Client: The target is a bacterial spore germination immunoglobulin-like domain-containing protein from Chloroflexota. Its site mixes exposed strand backbone, hydrophobic side chains and acidic groups. How can a minibinder satisfy them together?

Target sequence: MPASALPTRLLLFCALWLGACSLAKPSPTPLPSPTPAIPQVQILFPAHNQQVIEGLVFDIDILARDAAQGIARIELHVDGELAQAIESEADALNEFRVTMNWFAKGIGWHKFEARAYRPNGEPSQAAIIALEVVPAP

Starting binder: NKSVHKSAKLSDKEIIEAFEYLEERLEYLKERVKKMAEENNDEDALELLEYIDEVQKEFKEYMKEAEKTGKYDEAFEQIKYQYYRLLRYIRSQ

Predicted structure:
């Protein structure tokens, strides 16, 4: 075969090496999962549907998170009324935990809604539990 | 980035309202226990009546002191403790 066929074989051989590089082309590293668009909140305690005894005081533990602006305020509403609120003060917190108090009065079911707020006032969705106040003995 | 755990407490107004609520509940309980003591000549009911009376006296003293000093938080800690103890006593009967 003429020497001109050797350049074609070299090109094929170089293409195999280049093809291996192309086949090994790194896939983009997956980006981290996106930060949630709104703040996140959860009620750590009490549990949903827990019973509480009339006349006692119960702690309500709430945890809020926001990687973007942070949490400036947490509110607790009971039966649609603002019961307590706590602010993070000067600095917004990427993680903010609060303990709130509630005096158990009114026999029956009560709805507890926790919300967390960015400094600009953007709210989380509500974390919701129901508690049943049962009679004292 | 300091303290990430804050707590809220009941306001003085909420403490006063809780005390008033508890007083009404204790009066109701006392009336029920009086009927039991009278109808059955029940010594355990008489003992419970005496305990309820002492708890009510203590609650009134705590709130009277709080009214003078403004220290409603301290009064309410005692009220919570004594009411809890009363409920445990009743439950153990």
């Amino acid at each position: 075969m003429p020497a001109s066929a050797l350049p074609t074989r070299l090109l094929l051989f170089c293409a195999l090496w280049l093809g291996a590089c192309s086949l090994a082309k790194p896939s983009p590293t997956p980006l981290p999962s996106p930060t949630p668009a709104i703040p996140q909140v959860q009620i750590l305690f009490p549990a949903h549907n827990q019973q509480v005894i009339e006349g006692l005081v119960f702690d309500i533990d709430i945890l809020a998170r926001d990687a973007a602006q942070g949490i400036a305020r947490i509110e607790l509403h009971v039966d649609g009324e603002l019961a307590q609120a706590i602010e993070s003060e000067a600095d917004a917190l990427n993680e903010f935990r609060v303990t709130m108090n509630w005096f158990a009065k009114g026999i029956g079911w009560h709805k507890f809604e926790a919300r967390a707020y960015r400094p600009n006032g953007e709210p989380s969705q509500a974390a919701i539990i129901a508690l049943e106040v049962v009679p004292a003995p | 980035n300091k303290s990430v755990h804050k707590s809220a407490k009941l306001s003085d107004k909420e403490i006063i309202e809780a005390f008033e609520y508890l007083e009404e509940r204790l009066e109701y309980l006392k009336e029920r226990v009086k009927k039991m003591a009278e109808e059955n000549n029940d010594e355990d009911a008489l003992e419970l009546l005496e305990y309820i009376d002492e708890v009510q006296k203590e609650f009134k003293e705590y709130m009277k002191e709080a009214e003078k000093t403004g220290k409603y938080d301290e009064a309410f800690e005692q009220i919570k403790y004594q009411y809890y103890r009363l409920l445990r006593y009743i439950r153990s009967q």

Consultant: All the structures and outcomes here come from computation, and none from experiment. The binder's strand pairs with the target's backbone at R97 and T99, while its first and third helices cover the target's E54 to V57 and F103.

Client: The first step is L10→F in the binder's loop, where leucine touches target N101. What happens?

Consultant: Computed binding goes up, making this the current lead. Phenylalanine keeps N101 and also reaches the target's V57, W102 and F103, probably filling hydrophobic space that leucine leaves open.

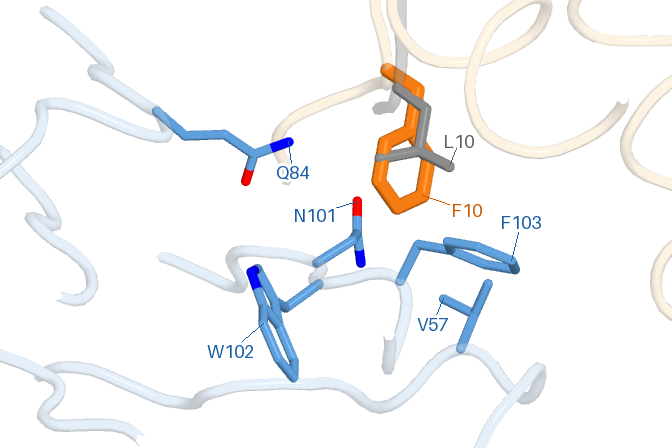
L10→F near target V57, N101, W102 and F103, with the old side chain gray, the new one orange and target residues blue. Each close-up shows one of several predicted models, with close polar atoms joined by dashes; only those that persist from model to model count as bonds in the text.

Client: What about F76→L? That third-helix ring rests against target V57.

Consultant: Computed binding goes down. Leucine makes no lasting target contact, and other helix contacts slip. The ring's reach seems to matter.

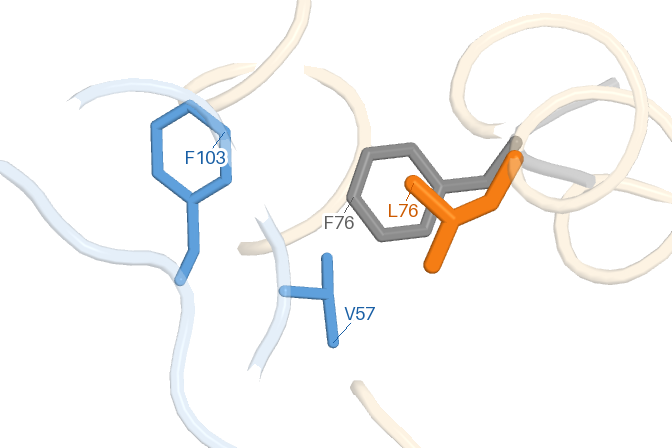
F76→L with target V57 and F103.

Client: Binder K80 also touches target V57. How does K80→S fare?

Consultant: Computed binding holds about level, so the lead stays. Serine only grazes V57, while binder F76 picks up target F103. Lysine appears dispensable.

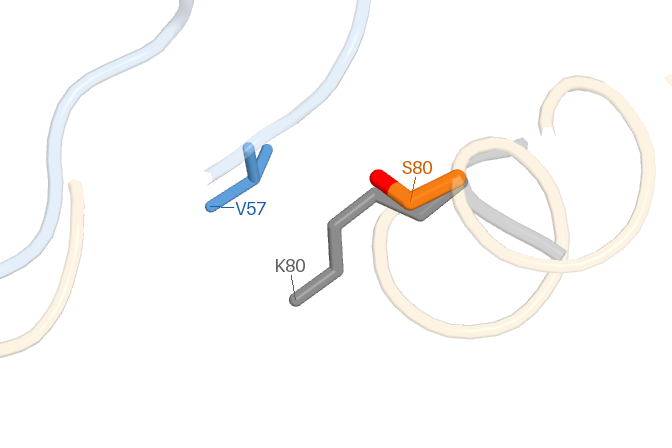
K80→S with target V57.

Client: And N41→G, in a binder loop with no regular target contact?

Consultant: There is little change in computed binding, and it is not kept. Glycine stays clear of the target too.

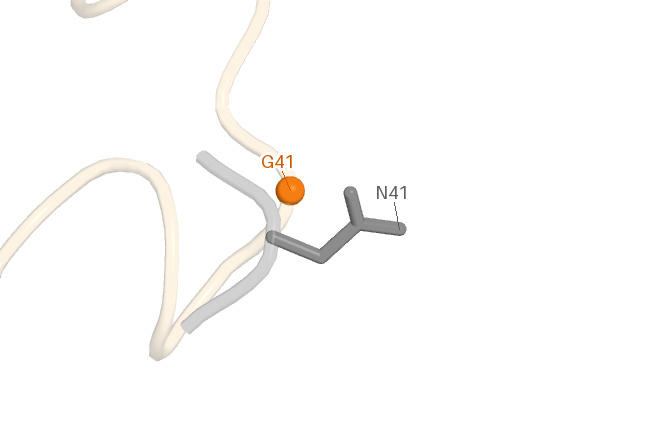
N41→G, with no target residue near enough to draw.

Client: Suppose the binder's lysine beside target V57 becomes leucine, K80→L?

Consultant: Computed binding goes down, although leucine touches both V57 and F103 of the target. Binder Y21 and Y84 stop nestling against target E54 and L56. A branched side chain may shift the helices where flexible lysine or small serine fits.

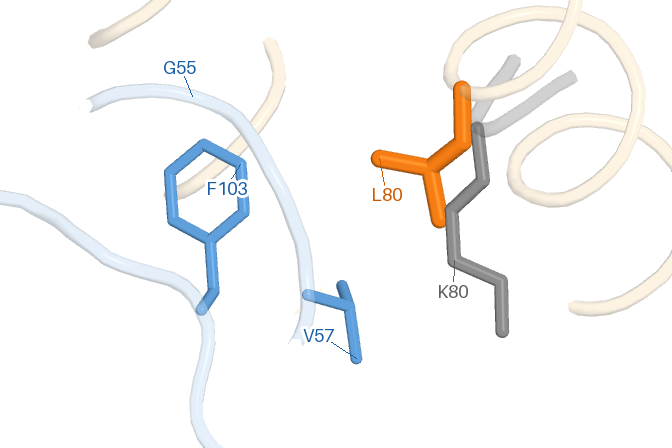
K80→L with target G55, V57 and F103.

Client: Next is Y21→S. This first-helix tyrosine lies against target E54, F103 and K105, and hydrogen-bonds to E54 and the G106 backbone.

Consultant: Here computed binding goes down sharply, and no reliable bound arrangement is predicted. Serine has a hydroxyl too, but presumably cannot reach those partners or replace the ring's surface.

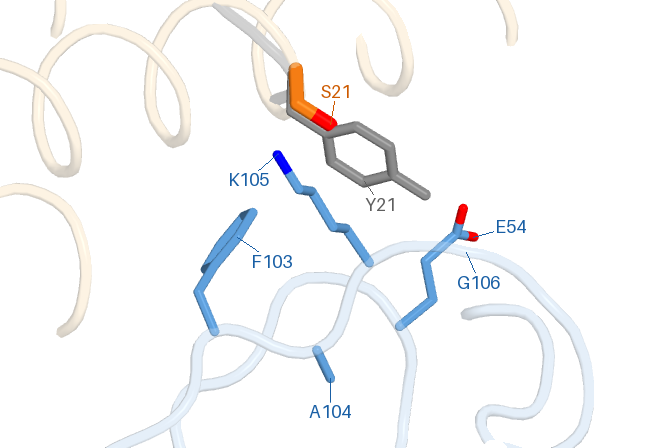
Y21→S overlaid on the lead's pose, with target E54, F103, K105 and G106.

Client: What of H5→Q + A8→M + F10→E + Y83→L? The originals contact, respectively, the target's R97 to T99; Q84, I86, T99 and M100; the F103 patch; and G55 and L56.

Consultant: Computed binding goes far down, leaving the placement uncertain. Glutamate on a hydrophobic patch is a plausible cause, but no replacement can be singled out.

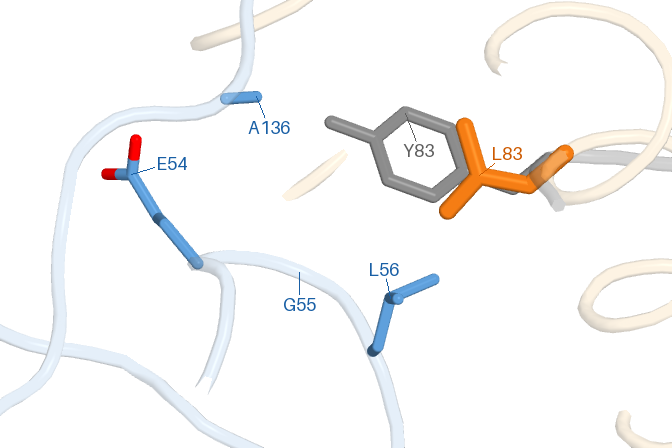
Y83→L overlaid on the lead's pose, with target E54, G55, L56 and A136.

Client: And A8→F alone? Alanine sits against target Q84, I86 and M100, and its backbone bonds to T99.

Consultant: Computed binding goes down. The backbone bond and the Q84 and I86 contacts survive, but M100 is lost. The ring is probably too bulky to settle this close to the target's strands.

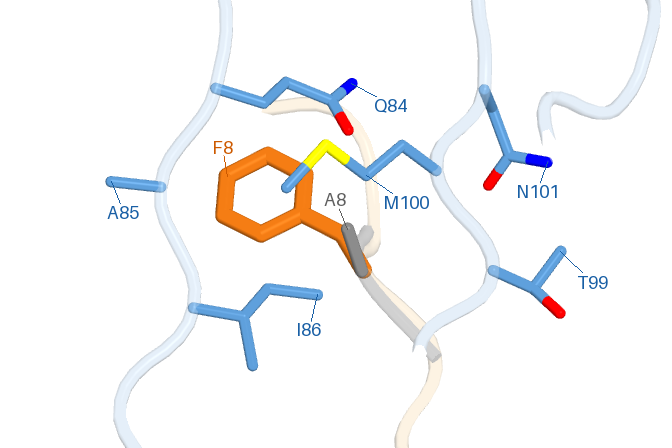
A8→F with target Q84, I86, T99 and M100.

Client: Then H5→M + K9→H + F10→N + Y21→H? Binder H5 hydrogen-bonds to target T99, K9's backbone to Q84, and both F10 and Y21 touch target F103.

Consultant: Computed binding goes down steeply, without a trustworthy docking. Losing both large rings around F103 could explain it, though the effects are entangled.

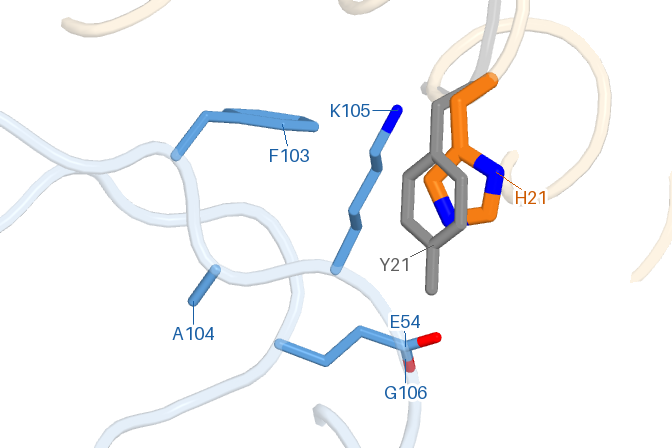
Y21→H overlaid on the lead's pose, with target E54, F103 and K105.

Client: How about E14→Y + A18→L + Y21→K + K80→L? Binder E14 skims target A83, A18 and Y21 meet target F103, and K80 meets V57.

Consultant: The model cannot place this binder with assurance, and computed binding goes down a long way. Removing Y21 and introducing L80 each hurt in earlier predictions; the other replacements cannot be judged separately.

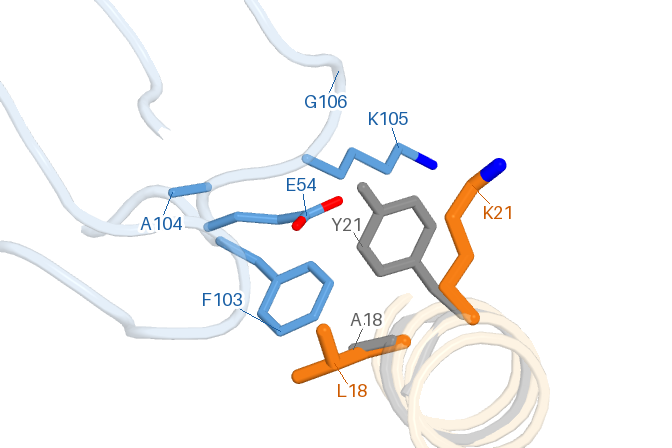
Y21→K + A18→L overlaid on the lead's pose, with target E54, F103 and K105.

Client: Consider A8→T + L22→P + R25→K + F76→R. Binder A8 adjoins target M100, L22 covers G55 and F103, R25 touches E54, and F76 touches V57.

Consultant: Computed binding goes down heavily, with no dependable complex. Proline may disrupt the first helix, and arginine puts charge by a hydrophobic surface, but neither is tested alone.

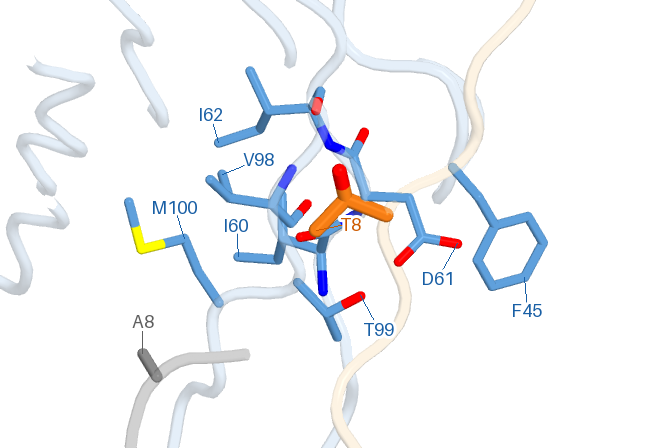
A8→T overlaid on the lead's pose, with target V98, T99 and M100.

Client: What does V4→I do? This strand valine touches target L93 and pairs with the R97 backbone.

Consultant: Computed binding is essentially unchanged, so valine stays. Isoleucine keeps both interactions and adds target F96, to no evident benefit.

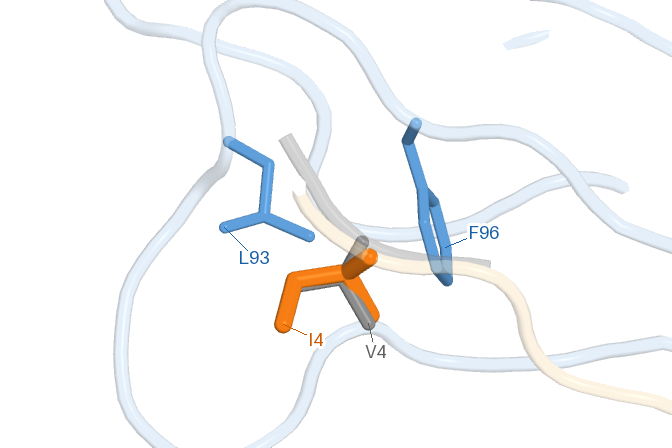
V4→I with target L93 and F96.

Client: And H5→Y + E14→Y + L22→A + I90→V? The originals lie by the target's R97 to T99, A83, G55 and F103, and P137, respectively.

Consultant: Computed binding goes down markedly, and the binder's position is unresolved. Shrinking L22 may uncover F103, and replacing H5 may cost its hydrogen bond, but the cause remains open.

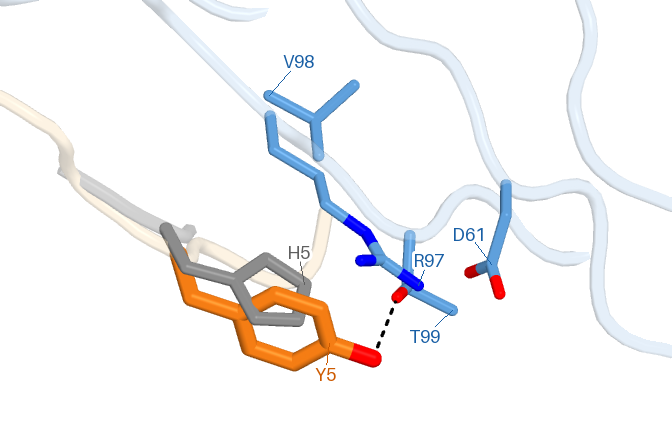
H5→Y with target D61, R97, V98 and T99.

Client: What about S3→E + V4→A + F76→H + I90→V? Binder S3 hydrogen-bonds to target E95, while V4, F76 and I90 touch target L93, V57 and P137.

Consultant: Computed binding goes down. Binder E3 puts negative charge beside target E95, and H76 scarcely reaches V57; either could contribute. A4 and V90 keep their predecessors' partners.

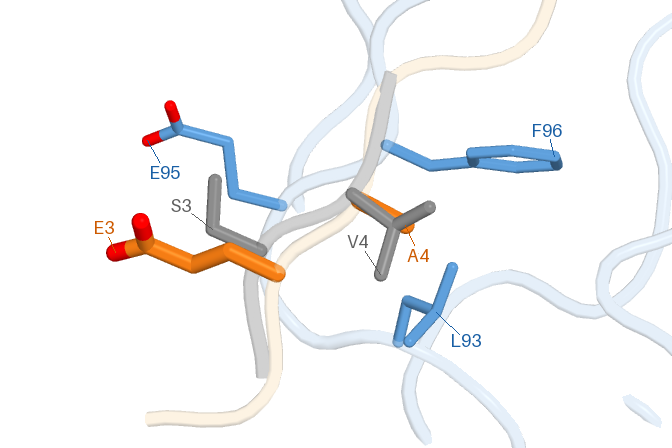
V4→A + S3→E with target L93, E95 and F96.

Client: How does L22→T do, where leucine covers target G55 and F103?

Consultant: It sends computed binding down. Threonine loses G55 and only brushes F103, so it seems too short and polar for this spot.

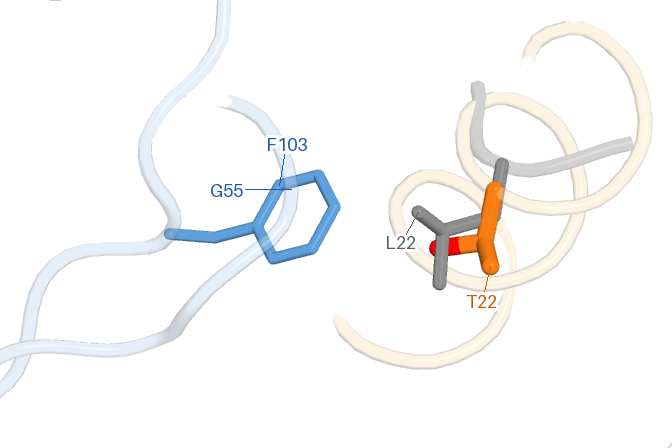
L22→T with target G55 and F103.

Client: Now S7→R + A8→G + K80→S + Y83→F. Binder S7 lightly contacts target I86 and T99, A8 sits by Q84, I86 and M100, K80 by V57, and Y83 by G55 and L56.

Consultant: Computed binding goes up, and all these replacements enter the current lead. Binder R7 forms a salt bridge with target D59 and leans on T99. G8 gives up side-chain contacts but keeps the T99 backbone bond, while F83 retains G55 and L56. Binder F76 gains target F103, and L87 gains P137. The salt bridge is an attractive explanation, but only K80→S has been isolated, and it was neutral.

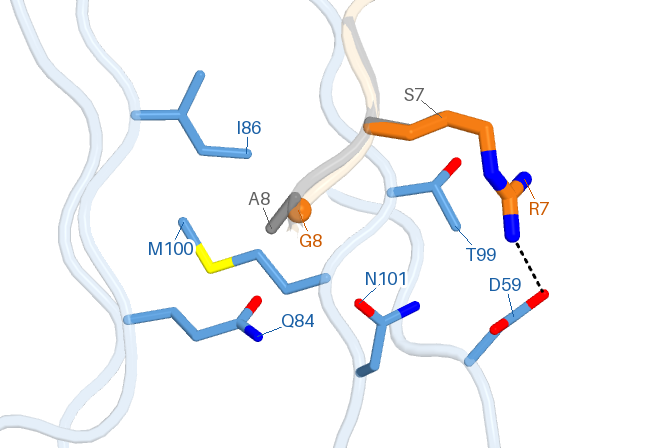
A8→G + S7→R with target D59, Q84, I86, T99 and M100.

Client: What about R7→D + F10→L + Y21→E + Y84→F? Binder R7 pairs with target D59, F10 and Y21 touch F103, Y21 also bonds to E54, and Y84 touches L56.

Consultant: Computed binding goes down drastically, and no convincing complex emerges. The new acids would face target D59 and E54, and the rings at 10 and 21 are gone. These changes probably compound.

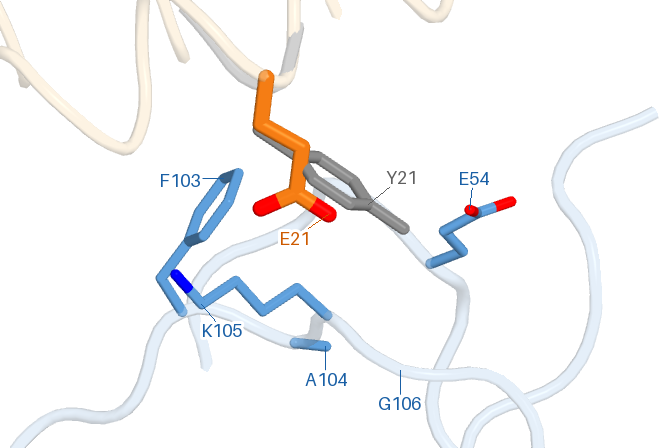
Y21→E overlaid on the lead's pose, with target E54, F103 and K105.

Client: Which design comes out best?

Consultant: The one carrying S7→R + A8→G + L10→F + K80→S + Y83→F. Its computed binding is above the starting design's, and its interface is predicted with confidence.

Final binder: NKSVHKRGKFSDKEIIEAFEYLEERLEYLKERVKKMAEENNDEDALELLEYIDEVQKEFKEYMKEAEKTGKYDEAFEQISYQFYRLLRYIRSQ

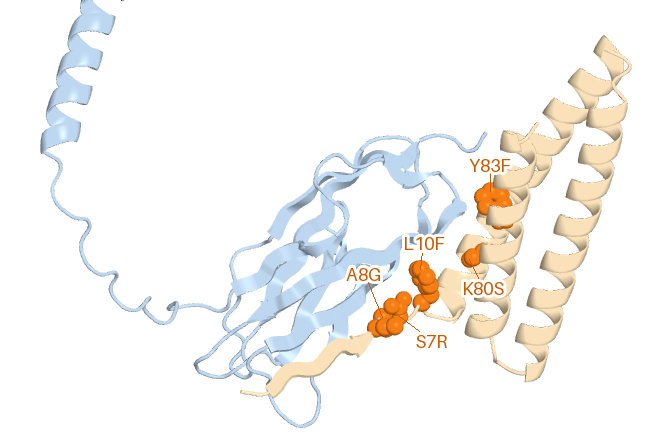
The final complex, with the target pale blue, the binder pale orange and side chains that differ from the start as orange spheres.

Client: So what does this target want?

Consultant: The predictions favor a binder strand paired with target R97 and T99, and hydrophobic cover over target G55, V57 and F103. Single replacements support phenylalanine at binder positions 10 and 76, tyrosine at 21, where it also bonds to target E54, and leucine at 22.

The best design also sets binder K6, R7 and R25 against target E89, D59 and E54, and F83, Y84 and L87 against target L56, though their individual worth is untested. Position 8 seems to need a small residue, and 80 accepts lysine or serine.

The predictions argue against shrinking binder 21, 22 or 76, a bulky ring at 8, leucine at 80 and, less certainly, acids facing the target's acids.